# Designing a minibinder for FleN

The target is the flagellar synthesis regulator FleN from Betaproteobacteria.

Target sequence: MLDQASGLRRQALHDYPPSFAFFGADHCGQSTVAGELAAALALQRQRPLLIEHHNGQQLARRLGLPAAGTLGSVAVSLGDLNELMVSNRHGLTLVNLAASVDERTRLSPRIWRRLINEFASVEQDAALLLLDTPPLSEDPGPCCIADNLVLVLTPSSDSLMGGYAQLKRLAQDYARRRFNVLVNRAANFDEAQAIFSRLQRVAGDYLPVGLRWVGFVPDDNTIRKSQTLRRPVVEAFPDSEAAHAYLQLAQMLPQWHAPDDDTPRGSYLEHLLMTSKALADLTGH

Starting binder, the first parent: MTEEKWKEDDELFDRFDFYNDLSDEEVERLLDLQSEDFREEDGYSDEELEELREFVREYRRNR

A model of the two together, with the target as the first chain:
Amino acid sequence: MLDQASGLRRQALHDYPPSFAFFGADHCGQSTVAGELAAALALQRQRPLLIEHHNGQQLARRLGLPAAGTLGSVAVSLGDLNELMVSNRHGLTLVNLAASVDERTRLSPRIWRRLINEFASVEQDAALLLLDTPPLSEDPGPCCIADNLVLVLTPSSDSLMGGYAQLKRLAQDYARRRFNVLVNRAANFDEAQAIFSRLQRVAGDYLPVGLRWVGFVPDDNTIRKSQTLRRPVVEAFPDSEAAHAYLQLAQMLPQWHAPDDDTPRGSYLEHLLMTSKALADLTGH
Amino acid sequence: MTEEKWKEDDELFDRFDFYNDLSDEEVERLLDLQSEDFREEDGYSDEELEELREFVREYRRNR
């Protein structure tokens, strides 16, 4: 497809790359999971775009990427998307869009127009977007606009309770009905299945949601070792159980795409701005 | 094993050279900062975090 004509045809045909938002209770490892999946997708040449919504840039550091600016820091002097993005030699690109709702709404229209225009070409080159979302209590925007929602769960009662609370909010307050569930740090298949079944029982009794178990990541110390080495496990320990699990999950990830039919499609960054304005209005403007 | 995997092994050793260029105090400070991040995001236990510290310390001792 040609650059500018292709962009117009994609918008007219709703051909934007699907987005996948990763969320979970505290300590669930959602950032680790999102980063490792993005690295695995990049190695498989599936052209992922990883979006971080956290200050401190911990995800960039964990992946061995240089620190870049954040969307929230743009108010100081930024006018260029390149200051928010970094890439590695395997084709993994990370963009840091960390900013509070208030910070996003305070950026000037000129800065927003520039960022949206620059982001459009980066987005058009991606086959899928992976979102490491901020805490839902602080900013529900990324989860509200994402095509696909992926709850990261661990085999613990705290993770089950926290994960359920987030499903409930997304279902009741934002009308989300379809969720993928990925179990992180499972000792084995049986443990992963058990915690998913517990979530499915509780959610089935009280929420109008459909849960799809998309797999699990084993509790493998090579993941922890790769983190202290500041490299993805798929790069640092490619023969490990964890690396094989992530490569298999990455191969299947595009098949997780099953958005609600009524969700409008368009540029992620434009929707983020529009949702930020709506959220600011609701909170008492 | 491909040349790409061999190159990745070299990069791993280069990252451990970073640890070897630091003093013992600087390494412990870095490990403390990493441990807080890992505990917060991934929920690692004190035992799991100590395994990582020993992993780095053993690399430094054997260099």

All structures and binding outcomes here are computer predictions rather than measurements.

## Helices 1 and 2 and the loop beyond

Problem: How does the R39S variant compare with the parent in affinity?

Solution: It is predicted to fall far short. In binder helix 2, R39 hydrogen-bonds through its backbone to target H27. Serine could do likewise, so this contact does not explain why the variant cannot be placed reliably.

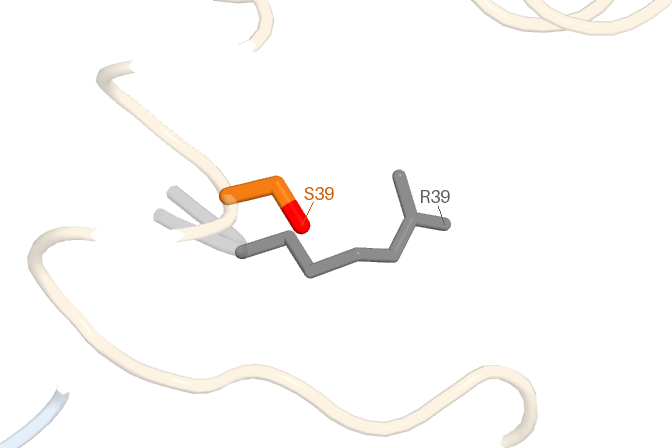
R39S, with the old side chain gray and the new orange; target residues, blue in close-ups, are too distant to appear here. Dashes in these pictures mark polar contacts in a single prediction; the discussion ignores those that don't recur across predictions.

Problem: Evaluate L12S: better binder, worse binder, or equivalent?

Solution: A far worse predicted binder, with no dependable placement. L12 in helix 1 only grazes target R231, so its hydrophobic side chain may instead support the binder's fold.

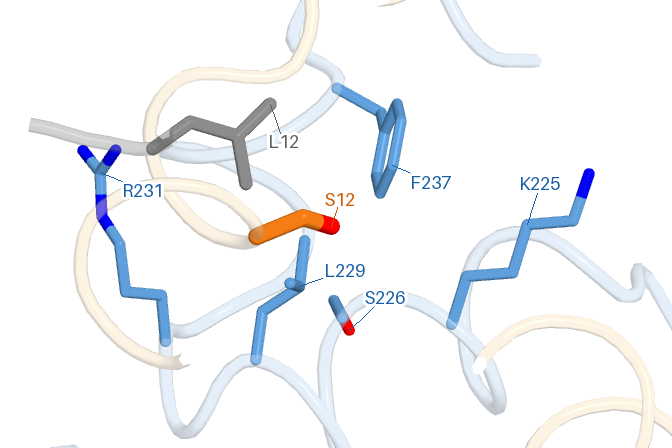
L12S overlaid on the parent's pose, with target K225, L229, R231 and F237.

Problem: Is F38H affinity-enhancing, affinity-reducing, or affinity-neutral?

Solution: Affinity-reducing, as modelled. F38 in helix 2 rests against target R62, Q227 and T228. Histidine hydrogen-bonds to R62 but packs only against Q227, while binder Y44 loses its Q227 packing. A polar ring seems a poor substitute for broad nonpolar contact.

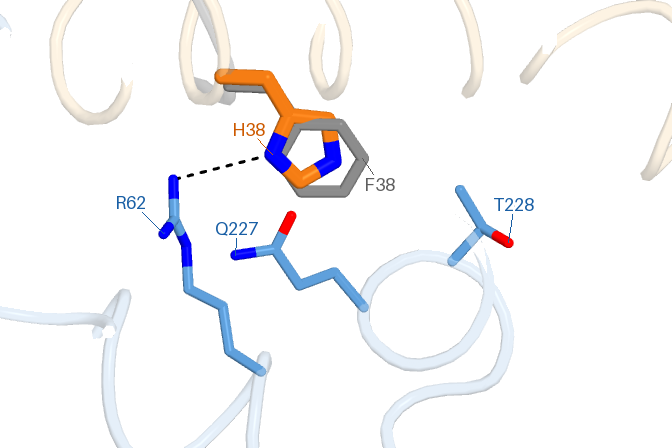
F38H beside target R62, Q227 and T228.

Problem: What does G43K do to binding?

Solution: It greatly weakens predicted binding, leaving no convincing complex. The backbone of binder loop residue G43 hydrogen-bonds to target R185. Glycine may permit a turn that lysine cannot comfortably adopt.

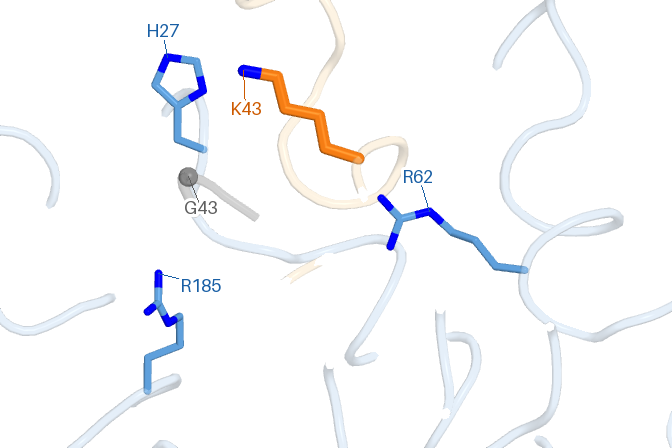
G43K overlaid on the parent's pose, with target H27, R62 and R185.

## Acidic and aromatic positions across the helices

Problem: How does E48D compare with the parent in affinity?

Solution: It is predicted to match closely, and the parent stays. Either acid at this helix 3 position forms salt bridges with target R185 and R224 and packs against R224. New contacts from binder D10 and F13 bring no clear benefit.

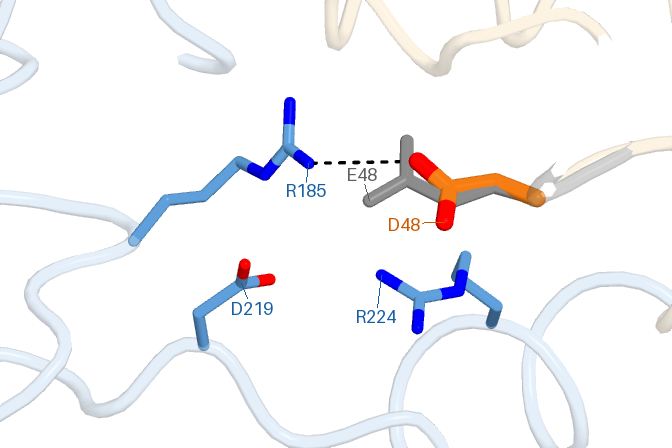
E48D near target R185, D219 and R224.

Problem: Does E41D make a better, worse, or equivalent binder?

Solution: A far worse one in the prediction, with its position uncertain. E41 in helix 2 hydrogen-bonds to the target backbone from C28 through S31, and to the S31 side chain. Aspartate keeps the charge but may be too short to reach.

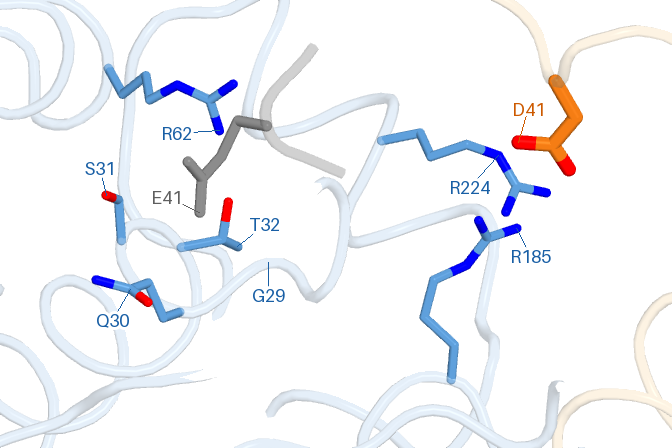
E41D overlaid on the parent's pose, with target G29, Q30, S31 and R62.

Problem: Categorise F16Y: affinity-enhancing, affinity-reducing, or affinity-neutral.

Solution: Strongly affinity-reducing, as computed, with no trustworthy arrangement. F16 in helix 1 has no consistent target contact, so the interface does not explain this. The added hydroxyl might disturb the binder's internal packing.

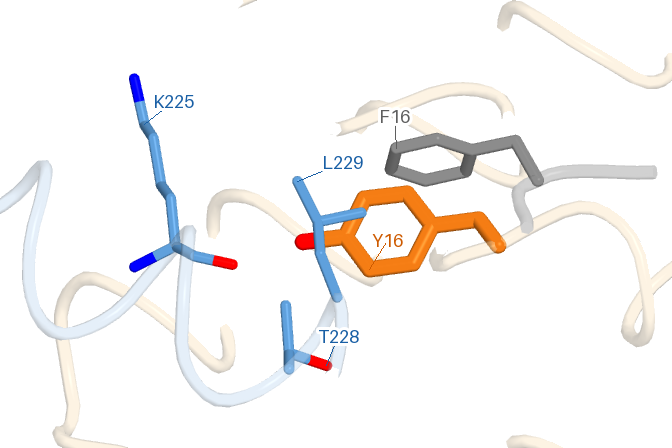
F16Y overlaid on the parent's pose, with target K225, T228 and L229.

Problem: What does E48S do to binding?

Solution: It weakens modelled binding. Serine loses the salt bridges to target R185 and R224, the binder shifts, and hydrogen bonds to target H27, G29 and T32 disappear. Together with E48D, this suggests charge matters more than exact length here.

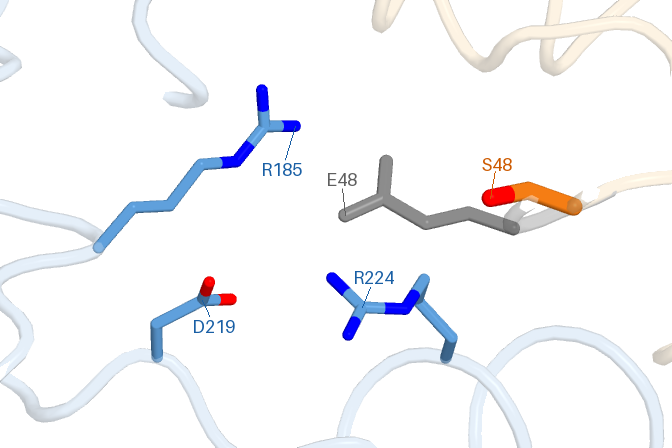
E48S with target R185, D219 and R224.

Problem: How does the affinity of F38E compare with the parent's?

Solution: It is expected to fall far short, and no reliable complex emerges. Glutamate could in principle pair with target R62, but, like histidine, it probably cannot replace phenylalanine's nonpolar packing.

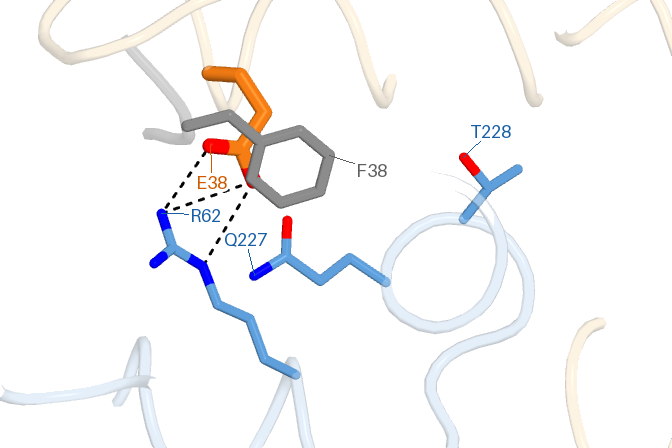
F38E with target R62, Q227 and T228.

Problem: Evaluate D42S: better binder, worse binder, or equivalent?

Solution: A far worse predicted binder, without a credible placement. D42 ends helix 2, forming a salt bridge with target R62 and hydrogen bonds with target T32 and Q227. Short, neutral serine probably cannot sustain that network.

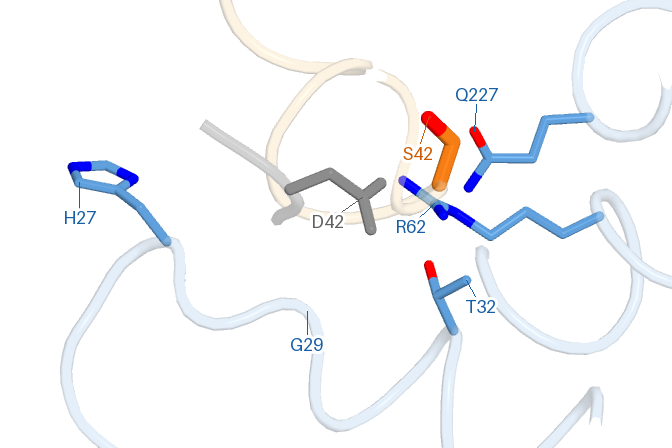
D42S overlaid on the parent's pose, with target T32, R62 and Q227.

## Helix 1 and the surface around target Q58

Problem: How does Y19S compare with the parent in affinity?

Solution: It is predicted to outperform the parent, and takes its place. Y19 in helix 1 hydrogen-bonds to target T228, whereas serine makes no lasting contact. However, binder D10 gains a salt bridge to target R61, while binder F13 packs against R61 and hydrogen-bonds through its backbone to target R230. Removing the ring may let the helix settle differently, though the same gains accompany E48D without benefit.

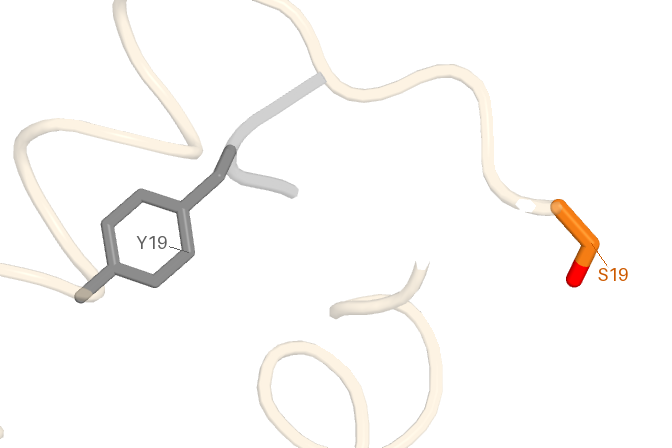
Y19S, with the old binder overlaid on the new pose and no target residue near enough to draw.

Problem: Does F13A make a better, worse, or equivalent binder?

Solution: A worse one, as modelled. Alanine keeps the backbone hydrogen bond to target R230 but loses the ring's packing against target R61 and R230. Binder R39 and E41 also lose backbone hydrogen bonds. A new salt bridge from binder D14 to R61 apparently cannot compensate.

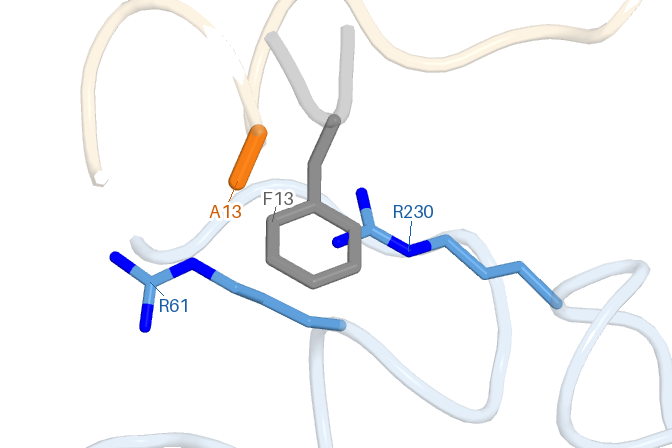
F13A beside target R61 and R230.

Problem: Is D37A affinity-enhancing, affinity-reducing, or affinity-neutral?

Solution: Strongly affinity-enhancing in the prediction, and this variant becomes the parent. D37 in helix 2 lies against target Q58 and forms a salt bridge with target R62; alanine merely brushes Q58. Binder W6 now packs against Q58, binder D10 against target R61, and binder D9 pairs with target R230, although binder F13 and Q34 lose contacts. The smaller side chain may let the start of helix 1 fit more closely.

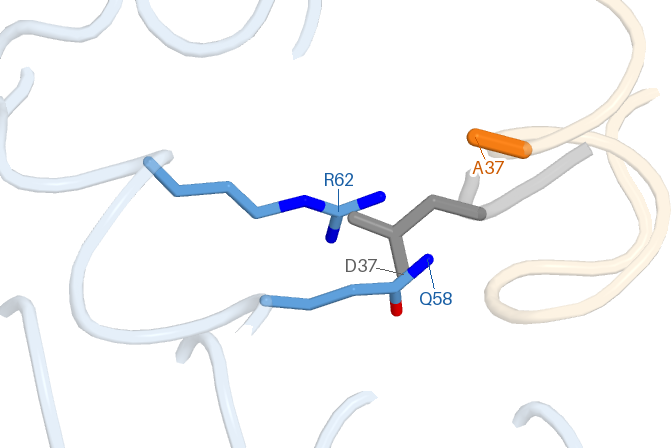
D37A beside target Q58 and R62.

Problem: What does D10E do to binding?

Solution: Predicted binding holds steady, so the parent stays. Glutamate keeps this helix 1 position's salt bridge to target R61, but loses the packing there and the bridge to target R230. The remaining charge pair may suffice.

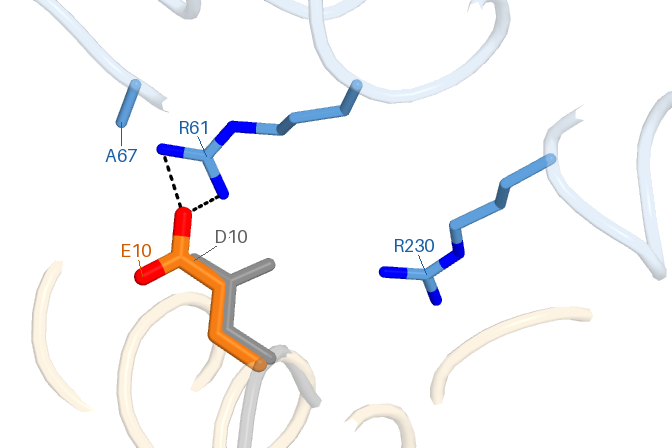
D10E with target R61, A67 and R230.

Problem: How does D9Y compare with the parent in affinity?

Solution: It is predicted to do better, and the replacement is carried forward. D9 in helix 1 forms a salt bridge with target R230, which tyrosine only skims. These contacts do not explain the gain.

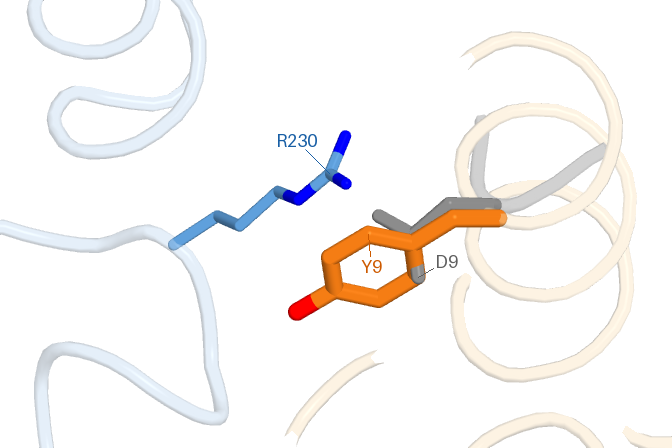
D9Y beside target R230.

Problem: Evaluate W6L: better binder, worse binder, or equivalent?

Solution: About equivalent, as computed, so W6 stays. This helix 1 tryptophan rests against target Q58 and R61, which leucine scarcely reaches. Binder E48 also loses its salt bridge to target R224. New packing of binder Y9 against target R230 may offset these losses.

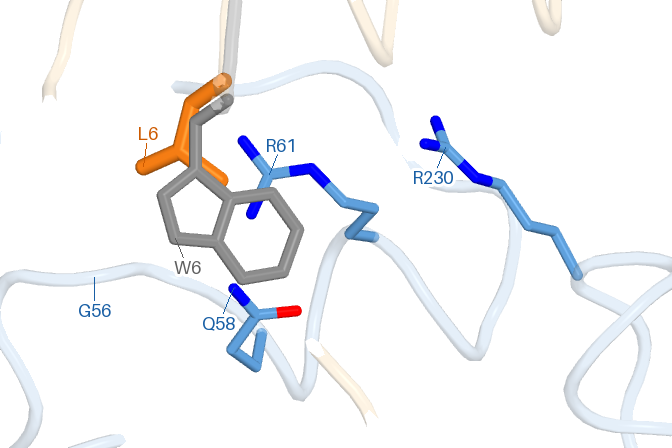
W6L with target G56, Q58, R61 and R230.

## The whole interface

The best design carries D9Y, Y19S and D37A. It is predicted to bind far better than the start, with a confidently modelled interface.

Final sequence: MTEEKWKEYDELFDRFDFSNDLSDEEVERLLDLQSEAFREEDGYSDEELEELREFVREYRRNR

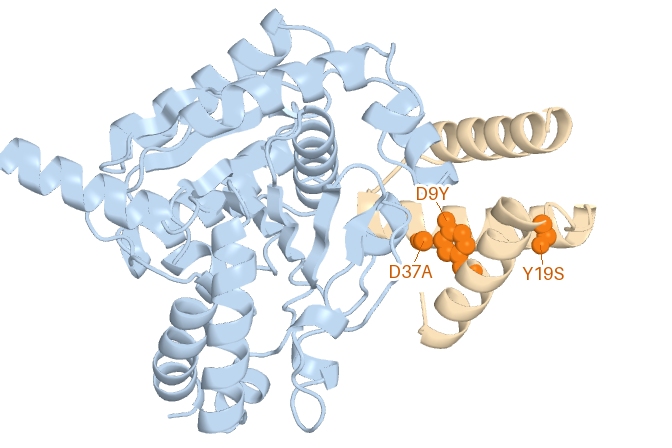
The final complex, with the target pale blue, the binder pale orange, and the D9Y, Y19S and D37A side chains as orange spheres.

The predictions favor well-placed acids facing FleN's arginines: binder D42 at target R62, binder E48 at target R185 and R224, and binder D10 at target R61 and R230. Either acid serves at binder positions 10 and 48.

They also favor nonpolar packing, with binder F38 against target R62, Q227 and T228, and binder F13 against target L229 and R230. Binder position 6 accepts tryptophan or leucine. Binder Q34, Y44, L52, F55, V56 and Y59 line the target stretch from R224 to L229, though no variant tests them.

The predictions argue against polar replacements for binder F38, alanine at 13, or serine at 42 or 48. They also favor keeping binder L12, F16, R39, E41 and G43, although none is a main contact in the final complex. Finally, not every polar contact deserves keeping: binder Y9, S19 and A37 each give up a salt bridge or hydrogen bonding, yet improve predicted binding.